The target is a DUF3768 domain-containing protein from Alphaproteobacteria. Its binding site spans several strands and their neighboring loops and helices, mixing aromatic side chains with many acidic ones.

Target sequence: MSPRLTIAELNDNFRKAFAPGTVVATRGVMALPEKVRERIVRKVRSFDDFTPDNDPHGEHDFGMIRDPDAGNIFWKIDYYDLDCEMGSPDPSDAAVTRRVLTIMLASEY

The starting binder is an antibody Fv: VH: EVQLVQSGAEVKKPGSSVKVSCKASGGRFSFLFLSWVRQAPGQGLEWMGVINAVFGTTDYAQKFQGRVTITADESTSTAYMELSSLRSEDTAVYYCARLAKMSADVGFIYWGQGTLVTVSS VL: NFMLTQPHSVSESPGKTVTISCTRSSGSSGIFMAQWYQQRPGSAPTTVIYRSNRRPSGVPDRFSGSIDSSSNSASLTISGLKTEDEADYYCQSHESSPSHVVFGGGTKLTVL

Predicted starting complex, target first:
């Protein structure tokens, strides 16, 4: 029997692969030059600076990165039910959860 | 472990101001999204506003707009809430509470012990 | 301007199960997620449920949370009630604006 993944492991896998789930970038991020946006995406995929202060529940669902051209960027993962009407009934069960990763300028947060 | 320690109880006259402090220990203040929540005697919790300490920006509940000022000093890991033009209905316990992020879906995970502010003539 | 409505009080016997509701008013937009806080007299609130159904470390597994989309409501369920569970319980959510936090009116739980 395969071990069930934790919420943090599901979030890490999704953030690194951009799947399964929906990835959204805000208007401010989409307005950046393509090279800057690509660099931001690489930093989001490789993010690992989780601490008790910024990750109090250990879910790996939020972070801030810095970019020399774009400034501060937030990323977050939200968990919804499959119809996106409510929060997920069980975020540790991928079969009932739709994950959305949002990448945004800190000023848009 | 992060702890939020608030300043002591205050007795104030109507029309004056109060400034309550909230000091964080055991964590980095630069990543704080700190809210102030009050509770009048026998009443429920009432959100007053939030500071994004990373950018120094604030957002206030409409009820308190113009009377409340929330500030933070990252060098001392201390936030402040100042409420002006006090009235008797401002008598309450005032809490600081940490959000990990503004979307609030992780909730307020760290609470200060509360500061009783009594407004009486 | 959305509101969260909770019953004013609930009571139940030790060892039994209680459910406290939290209903979001129809004027709101966005996906409904709720947090739950326990507050004992003279103490600061403590989180018992976040993200509608997750327990922080140290919260007993007899506390659970759920969402019901058909009734636009969240629920806190406490099974195996203990006298120490007697407290006020608040739900909390936010509008689509991340800065606007709303609390329910609170529910007094009495364990008979």
């Amino acid at each position: 029997m395969s071990p069930r993944l934790t919420i943090a492991e599901l979030n890490d896998n999704f953030r690194k692969a951009f799947a399964p789930g929906t990835v959204v970038a805000t208007r401010g991020v989409m307005a950046l030059p393509e090279k800057v946006r690509e660099r931001i995406v690489r930093k989001v995929r490789s993010f690992d600076d989780f601490t008790p202060d910024n990750d109090p529940h250990g879910e790996h669902d939020f972070g801030m990165i810095r970019d020399p051209d774009a400034g501060n960027i937030f990323w977050k993962i939200d968990y919804y039910d499959l119809d996106c009407e409510m929060g997920s009934p069980d975020p540790s069960d991928a079969a009932v959860t739709r994950r959305v990763l949002t990448i945004m300028l800190a000023s848009e947060y | 472990e992060v702890q939020l320690v608030q300043s002591g109880a205050e007795v104030k006259k109507p029309g004056s101001s109060v400034k309550v402090s909230c000091k964080a220990s055991g964590g980095r203040f630069s990543f704080l999204f700190l809210s102030w929540v009050r509770q009048a005697p026998g009443q429920g919790l009432e959100w007053m506003g939030v500071i994004n300490a990373v950018f120094g920006t604030t957002d206030y509940a409409q009820k308190f707009q113009g009377r409340v000022t929330i500030t933070a000093d990252e060098s001392t890991s201390t936030a402040y809430m100042e409420l002006s033009s006090l009235r008797s209905e401002d008598t309450a316990v005032y809490y600081c509470a940490r959000l990990a992020k503004m979307s609030a879906d992780v909730g307020f995970i760290y609470w200060g012990q509360g500061t009783l502010v009594t407004v009486s003539s | 301007n959305f509101m969260l409505t909770q019953p004013h009080s609930v009571s139940e016997s030790p060892g039994k199960t209680v459910t406290i509701s939290c209903t979001r008013s129809s004027g709101s937009s966005g996906i409904f997620m709720a947090q739950w806080y326990q507050q004992r007299p003279g103490s600061a609130p403590t989180t018992v449920i976040y993200r509608s159904n997750r327990r922080p470390s140290g919260v007993p597994d007899r506390f659970s949370g759920s969402i019901d989309s058909s009734s636009n409501s969240a629920s806190l369920t406490i099974s195996g009630l203990k006298t120490e569970d007697e407290a006020d319980y608040y739900c909390q959510s936010h509008e689509s604006s991340p800065s606007h936090v709303v609390f329910g009116g609170g529910t007094k739980l009495t364990v008979l």

Binder residues are marked VH or VL and numbered sequentially along each chain; unmarked residues belong to the target. All structures and binding effects here come from computation rather than measurement.

The first variant carries VL Y50->L, replacing a framework tyrosine that rests against H57 and E59 and hydrogen-bonds to E59. In the prediction, it seems to bind far less strongly than the starting design, which remains the current lead. No reliable pose emerges, but leucine lacks both the ring and the hydroxyl, and either loss could matter.

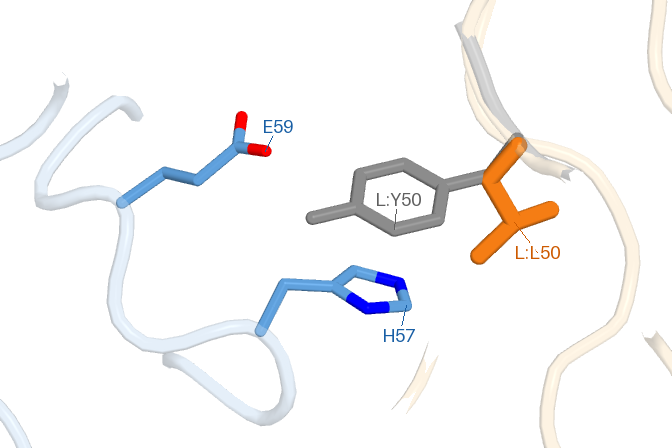
VL Y50->L beside H57 and E59, with the old side chain gray, the new one orange and target residues blue. Each close-up shows one of several predicted models, with close polar atoms joined by dashes; a bond that most other predictions lack is treated as absent in the text.

The next variant pairs VL I31->V with VL N53->D. The CDR-L1 isoleucine touches Y80, E85 and M86, while the CDR-L2 asparagine hydrogen-bonds to the P89 backbone. When both swaps are introduced, the modelled complex is weaker. Its geometry is uncertain, and either swap could be responsible: valine offers less packing surface, and aspartate trades a hydrogen-bond donor for a negative charge near an acidic loop.

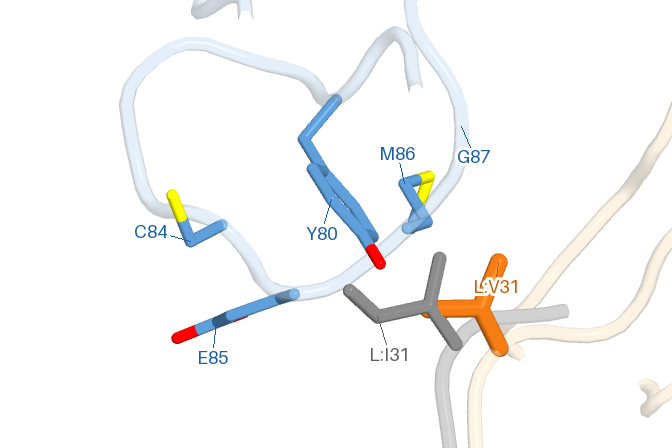
VL I31->V beside Y80, E85 and M86.

VH L32->T alters a CDR-H1 residue with no steady target contact, and the accompanying VL Y50->T replaces the tyrosine at H57 and E59. Predicted affinity following these swaps turns out far lower. The binder cannot be placed reliably. Loss of the tyrosine is the likelier cause, given the leucine result at that position, though the VH swap may contribute.

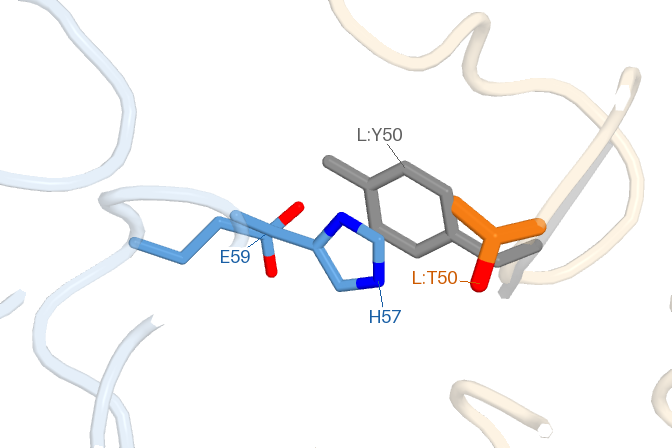
VL Y50->T beside H57 and E59.

In CDR-H3, VH R98->K comes with VH K101->L. The original arginine forms a salt bridge with D53, and the original lysine pairs with D61 while lying against F62. If both swaps are introduced, the computed verdict is essentially no change, so the current lead stays. VH K98 keeps the D53 bridge, VH L101 meets N54 and F62, and VH R28 and VH I109 gain contacts. Added packing may offset the lost charge pair.

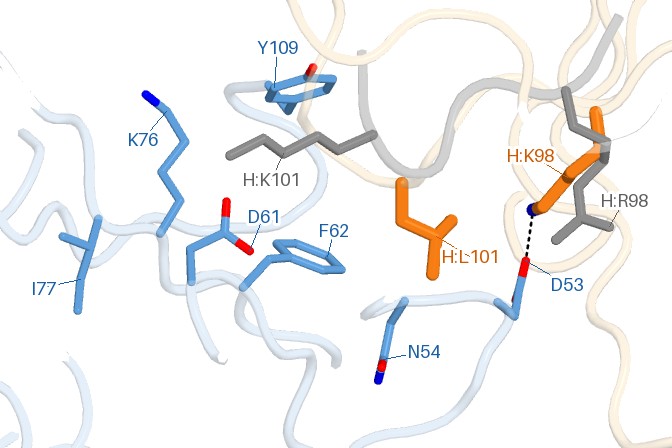
VH R98->K and VH K101->L among D53, N54, D61 and F62.

VH L32->N, again at the position without steady contact, is combined with VL R54->L, which removes a CDR-L2 arginine that pairs with D90 and touches P91. Swapped into the current lead, they scarcely alter predicted binding and are not kept. VH N32 finds no steady partner, while VL L54 lies against I7 and P91, where nonpolar contact plausibly stands in for the salt bridge.

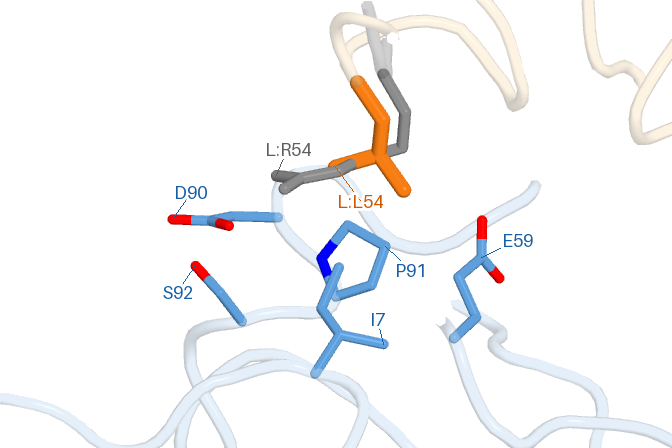
VL R54->L near I7, D90 and P91.

It is through VH S103->L that the binder is next modified, at a CDR-H3 serine with a backbone hydrogen bond to Y109, and its expected affinity falls. There is no dependable pose to inspect, but a bulky nonpolar group may fit poorly near the charged K76 and D78.

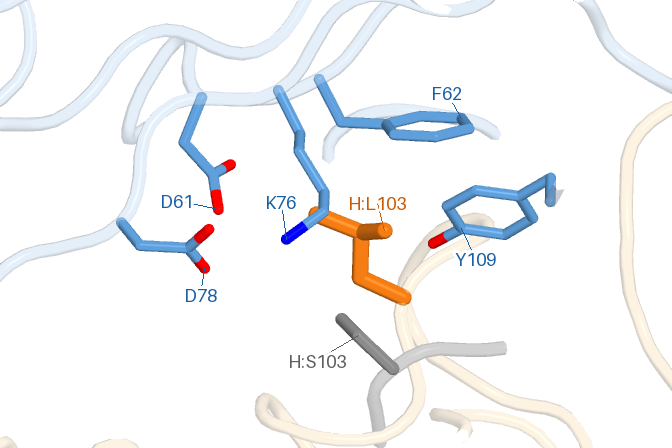
VH S103->L, laid onto the current lead's pose, near K76, D78 and Y109.

VH M102->P replaces the adjacent methionine, which touches Y109 and makes a backbone hydrogen bond to it. This variant seems, by prediction, to bind more strongly, and it becomes the current lead. The proline nestles against F62 and Y109 and makes a backbone hydrogen bond to K76. Its neighbors gain too: VH K101 bonds to the I77 backbone and pairs with D78, and VH S103 hydrogen-bonds to D78. Proline restricts backbone motion, so it probably holds CDR-H3 in a shape that suits this strand.

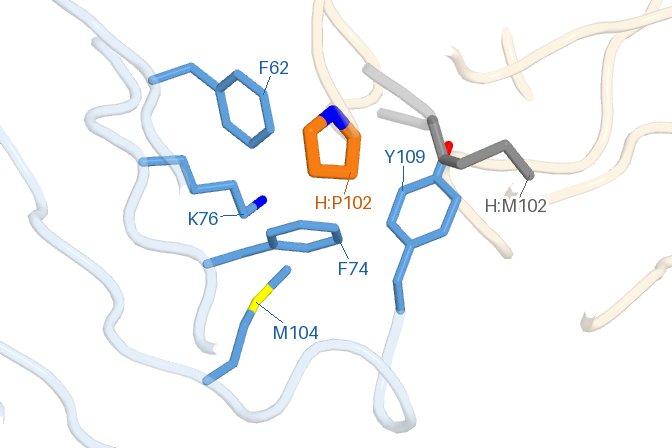
VH M102->P among F62, K76 and Y109.

VL M33->I changes a CDR-L1 methionine lying against Y80 and G87. When it is introduced, the modelled complex is about as tight, and the current lead stands. Isoleucine retains only G87, suggesting that the methionine's contact with Y80 adds little, although VH R28 also gains a backbone hydrogen bond to D53.

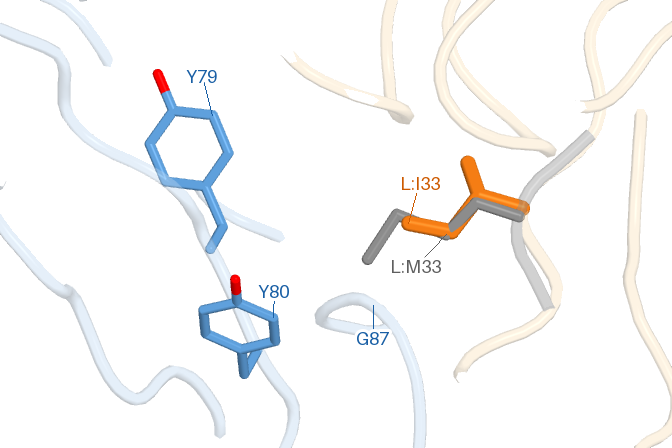
VL M33->I beside Y79, Y80 and G87.

VH R28->T removes a CDR-H1 salt bridge with D49, while VH N52->L replaces a CDR-H2 asparagine that only grazes F74, A106 and Y109. Computed affinity following the pair turns out roughly unchanged, and neither is retained. The threonine brushes D53, the leucine settles on F74, and VL S69 loses contact with M86. Gains and losses may cancel, or each may be small.

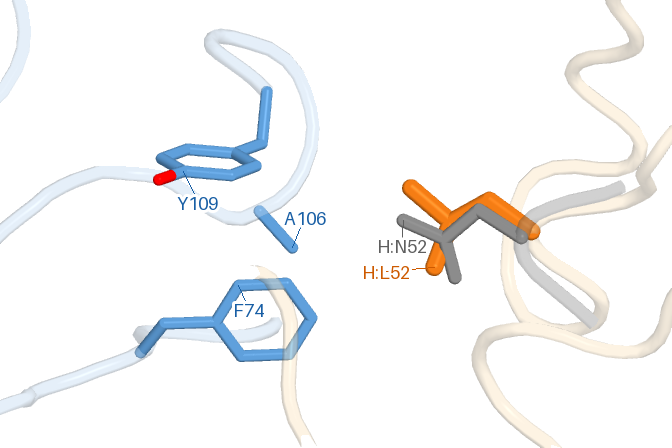
VH N52->L near F74, A106 and Y109.

VH F55->A trims a CDR-H2 phenylalanine that touches N72, F74 and A106 in the starting design, but S107 in the current lead. If it is introduced, the predicted verdict is a large improvement, making this variant the current lead. Alanine still touches S107, and VH Y110 gains contact with P52, while VL S69 and VL S99 part from M86 and Y109, respectively. These contacts do not explain so large a gain; perhaps the ring hinders the seating of the binder.

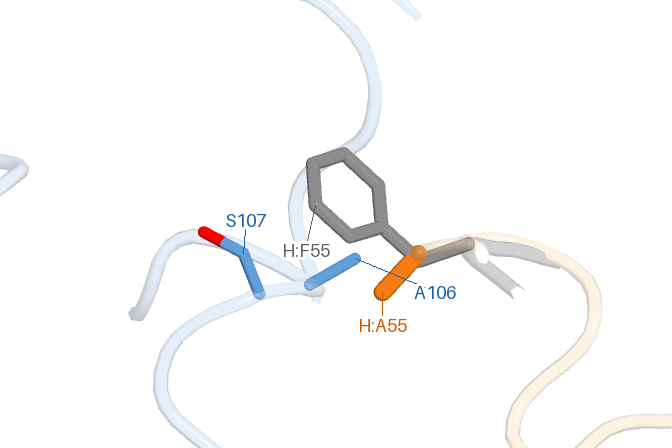
VH F55->A beside A106 and S107.

VL M33->Y is tried together with VL S99->K in CDR-L3. The methionine now only skims G87, as the serine does Y109. Swapped in together, they boost predicted binding, and both pass into the current lead. The tyrosine rests on G87 and hydrogen-bonds to the Y79 backbone, the lysine lies along Y109 and bonds to its backbone, and VL R54 gains contact with I7. Both new side chains appear to carry a donor far enough to reach the target's main chain, but neither can be credited alone.

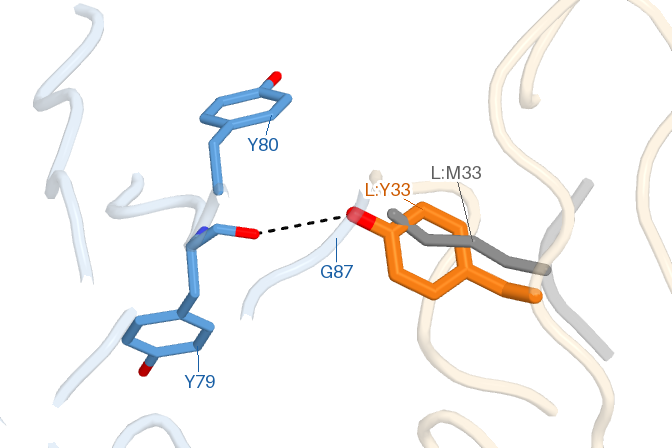
VL M33->Y beside Y79, Y80 and G87.

It is through VL Y50->L that this lead is now modified, with the tyrosine still touching H57 and bonding to E59, and modelled affinity falls. Leucine keeps only H57. VL R51 loses its salt bridge with D61, and VL R54 gives up D90 and I7 while coming against E59. The tyrosine therefore seems to organize the nearby arginines as well as making its own contacts.

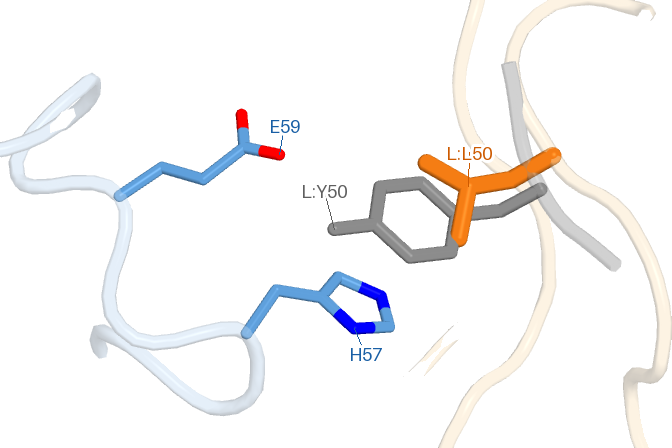
VL Y50->L in the current lead, beside H57 and E59.

VH D105->P replaces a CDR-H3 aspartate that sits close to the like-charged D78. This variant seems to bind less strongly than the current lead in the prediction. Proline makes no steady contact, VH K101 loses its bonds to I77 and D78, and VH P102 loses its bond to K76. A constrained backbone here probably distorts the loop, outweighing any relief from repulsion.

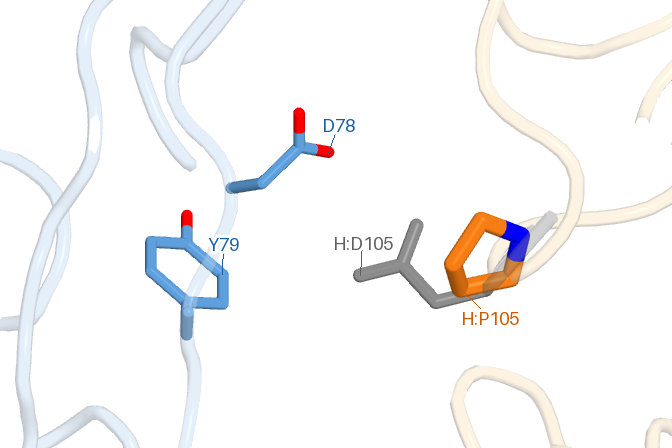
VH D105->P near D78 and Y79.

VL I31->K puts a charge where isoleucine meets Y80, E85 and M86. When it is introduced, the complex is predicted to be about as tight, and the swap is set aside. Lysine keeps all three contacts, presumably through its hydrocarbon stem, and bonds to the C84 backbone. The loss of a backbone hydrogen bond between VH S30 and D53 may offset that gain.

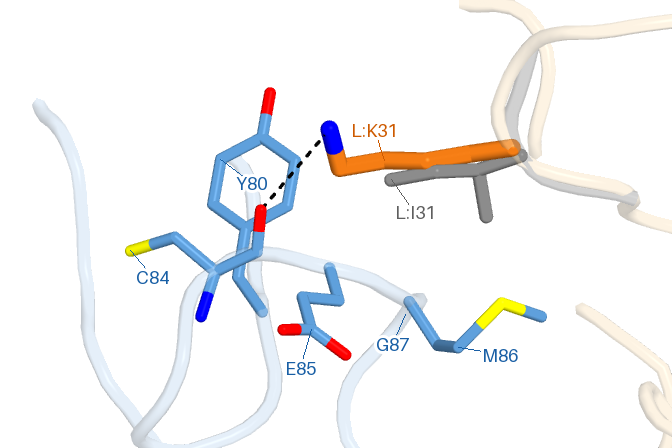
VL I31->K among Y80, C84, E85 and M86.

VH V54->I enlarges a CDR-H2 valine that touches M64, N72 and F74. Expected affinity following this swap turns out much the same, so valine stays. Isoleucine keeps M64 and N72 but not F74, and VL R54 parts from I7. The extra carbon apparently finds no useful space to fill.

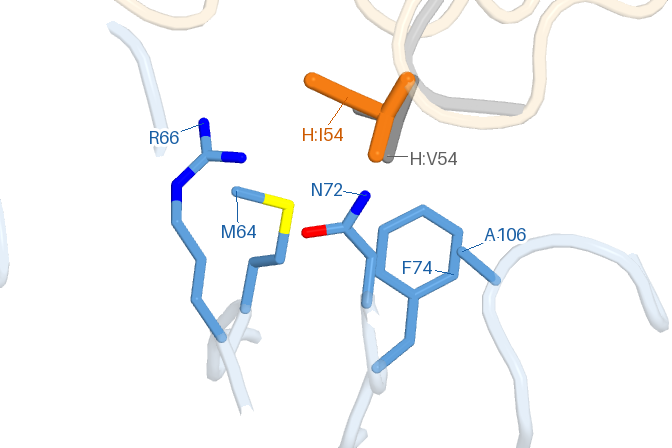
VH V54->I near M64, N72 and F74.

The best design overall carries VH F55->A, VH M102->P, VL M33->Y and VL S99->K, and is predicted to bind far more strongly than the starting design.

Its sequence is: VH: EVQLVQSGAEVKKPGSSVKVSCKASGGRFSFLFLSWVRQAPGQGLEWMGVINAVAGTTDYAQKFQGRVTITADESTSTAYMELSSLRSEDTAVYYCARLAKPSADVGFIYWGQGTLVTVSS VL: NFMLTQPHSVSESPGKTVTISCTRSSGSSGIFYAQWYQQRPGSAPTTVIYRSNRRPSGVPDRFSGSIDSSSNSASLTISGLKTEDEADYYCQSHESSPKHVVFGGGTKLTVL

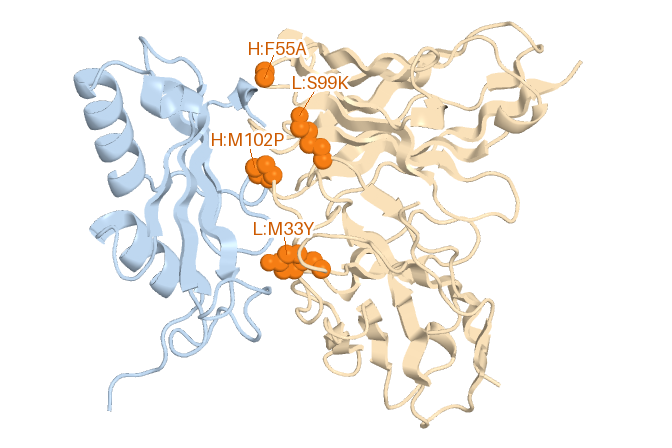
The final complex, with the target pale blue, the binder pale orange and side chains that differ from the start as orange spheres.

Against this target, the predictions favor a CDR-H3 fitted to F62, Y109 and the strand from K76 to D78, with proline at VH 102 and a small polar serine at VH 103. They favor tyrosine at VL 50 against H57 and E59, and alanine over phenylalanine at VH 55. Tyrosine at VL 33 and lysine at VL 99, both reaching the target's backbone, are favored as a pair.

Basic side chains at VH 98, VH 101, VL 51 and VL 54 complement the acidic surface, although variants with leucine at VH 101 or VL 54 hold level in the starting background. VL 31 accepts isoleucine or lysine, and VH 54 valine or isoleucine. The predictions argue against leucine or threonine at VL 50, leucine at VH 103, proline at VH 105, and valine at VL 31 combined with aspartate at VL 53.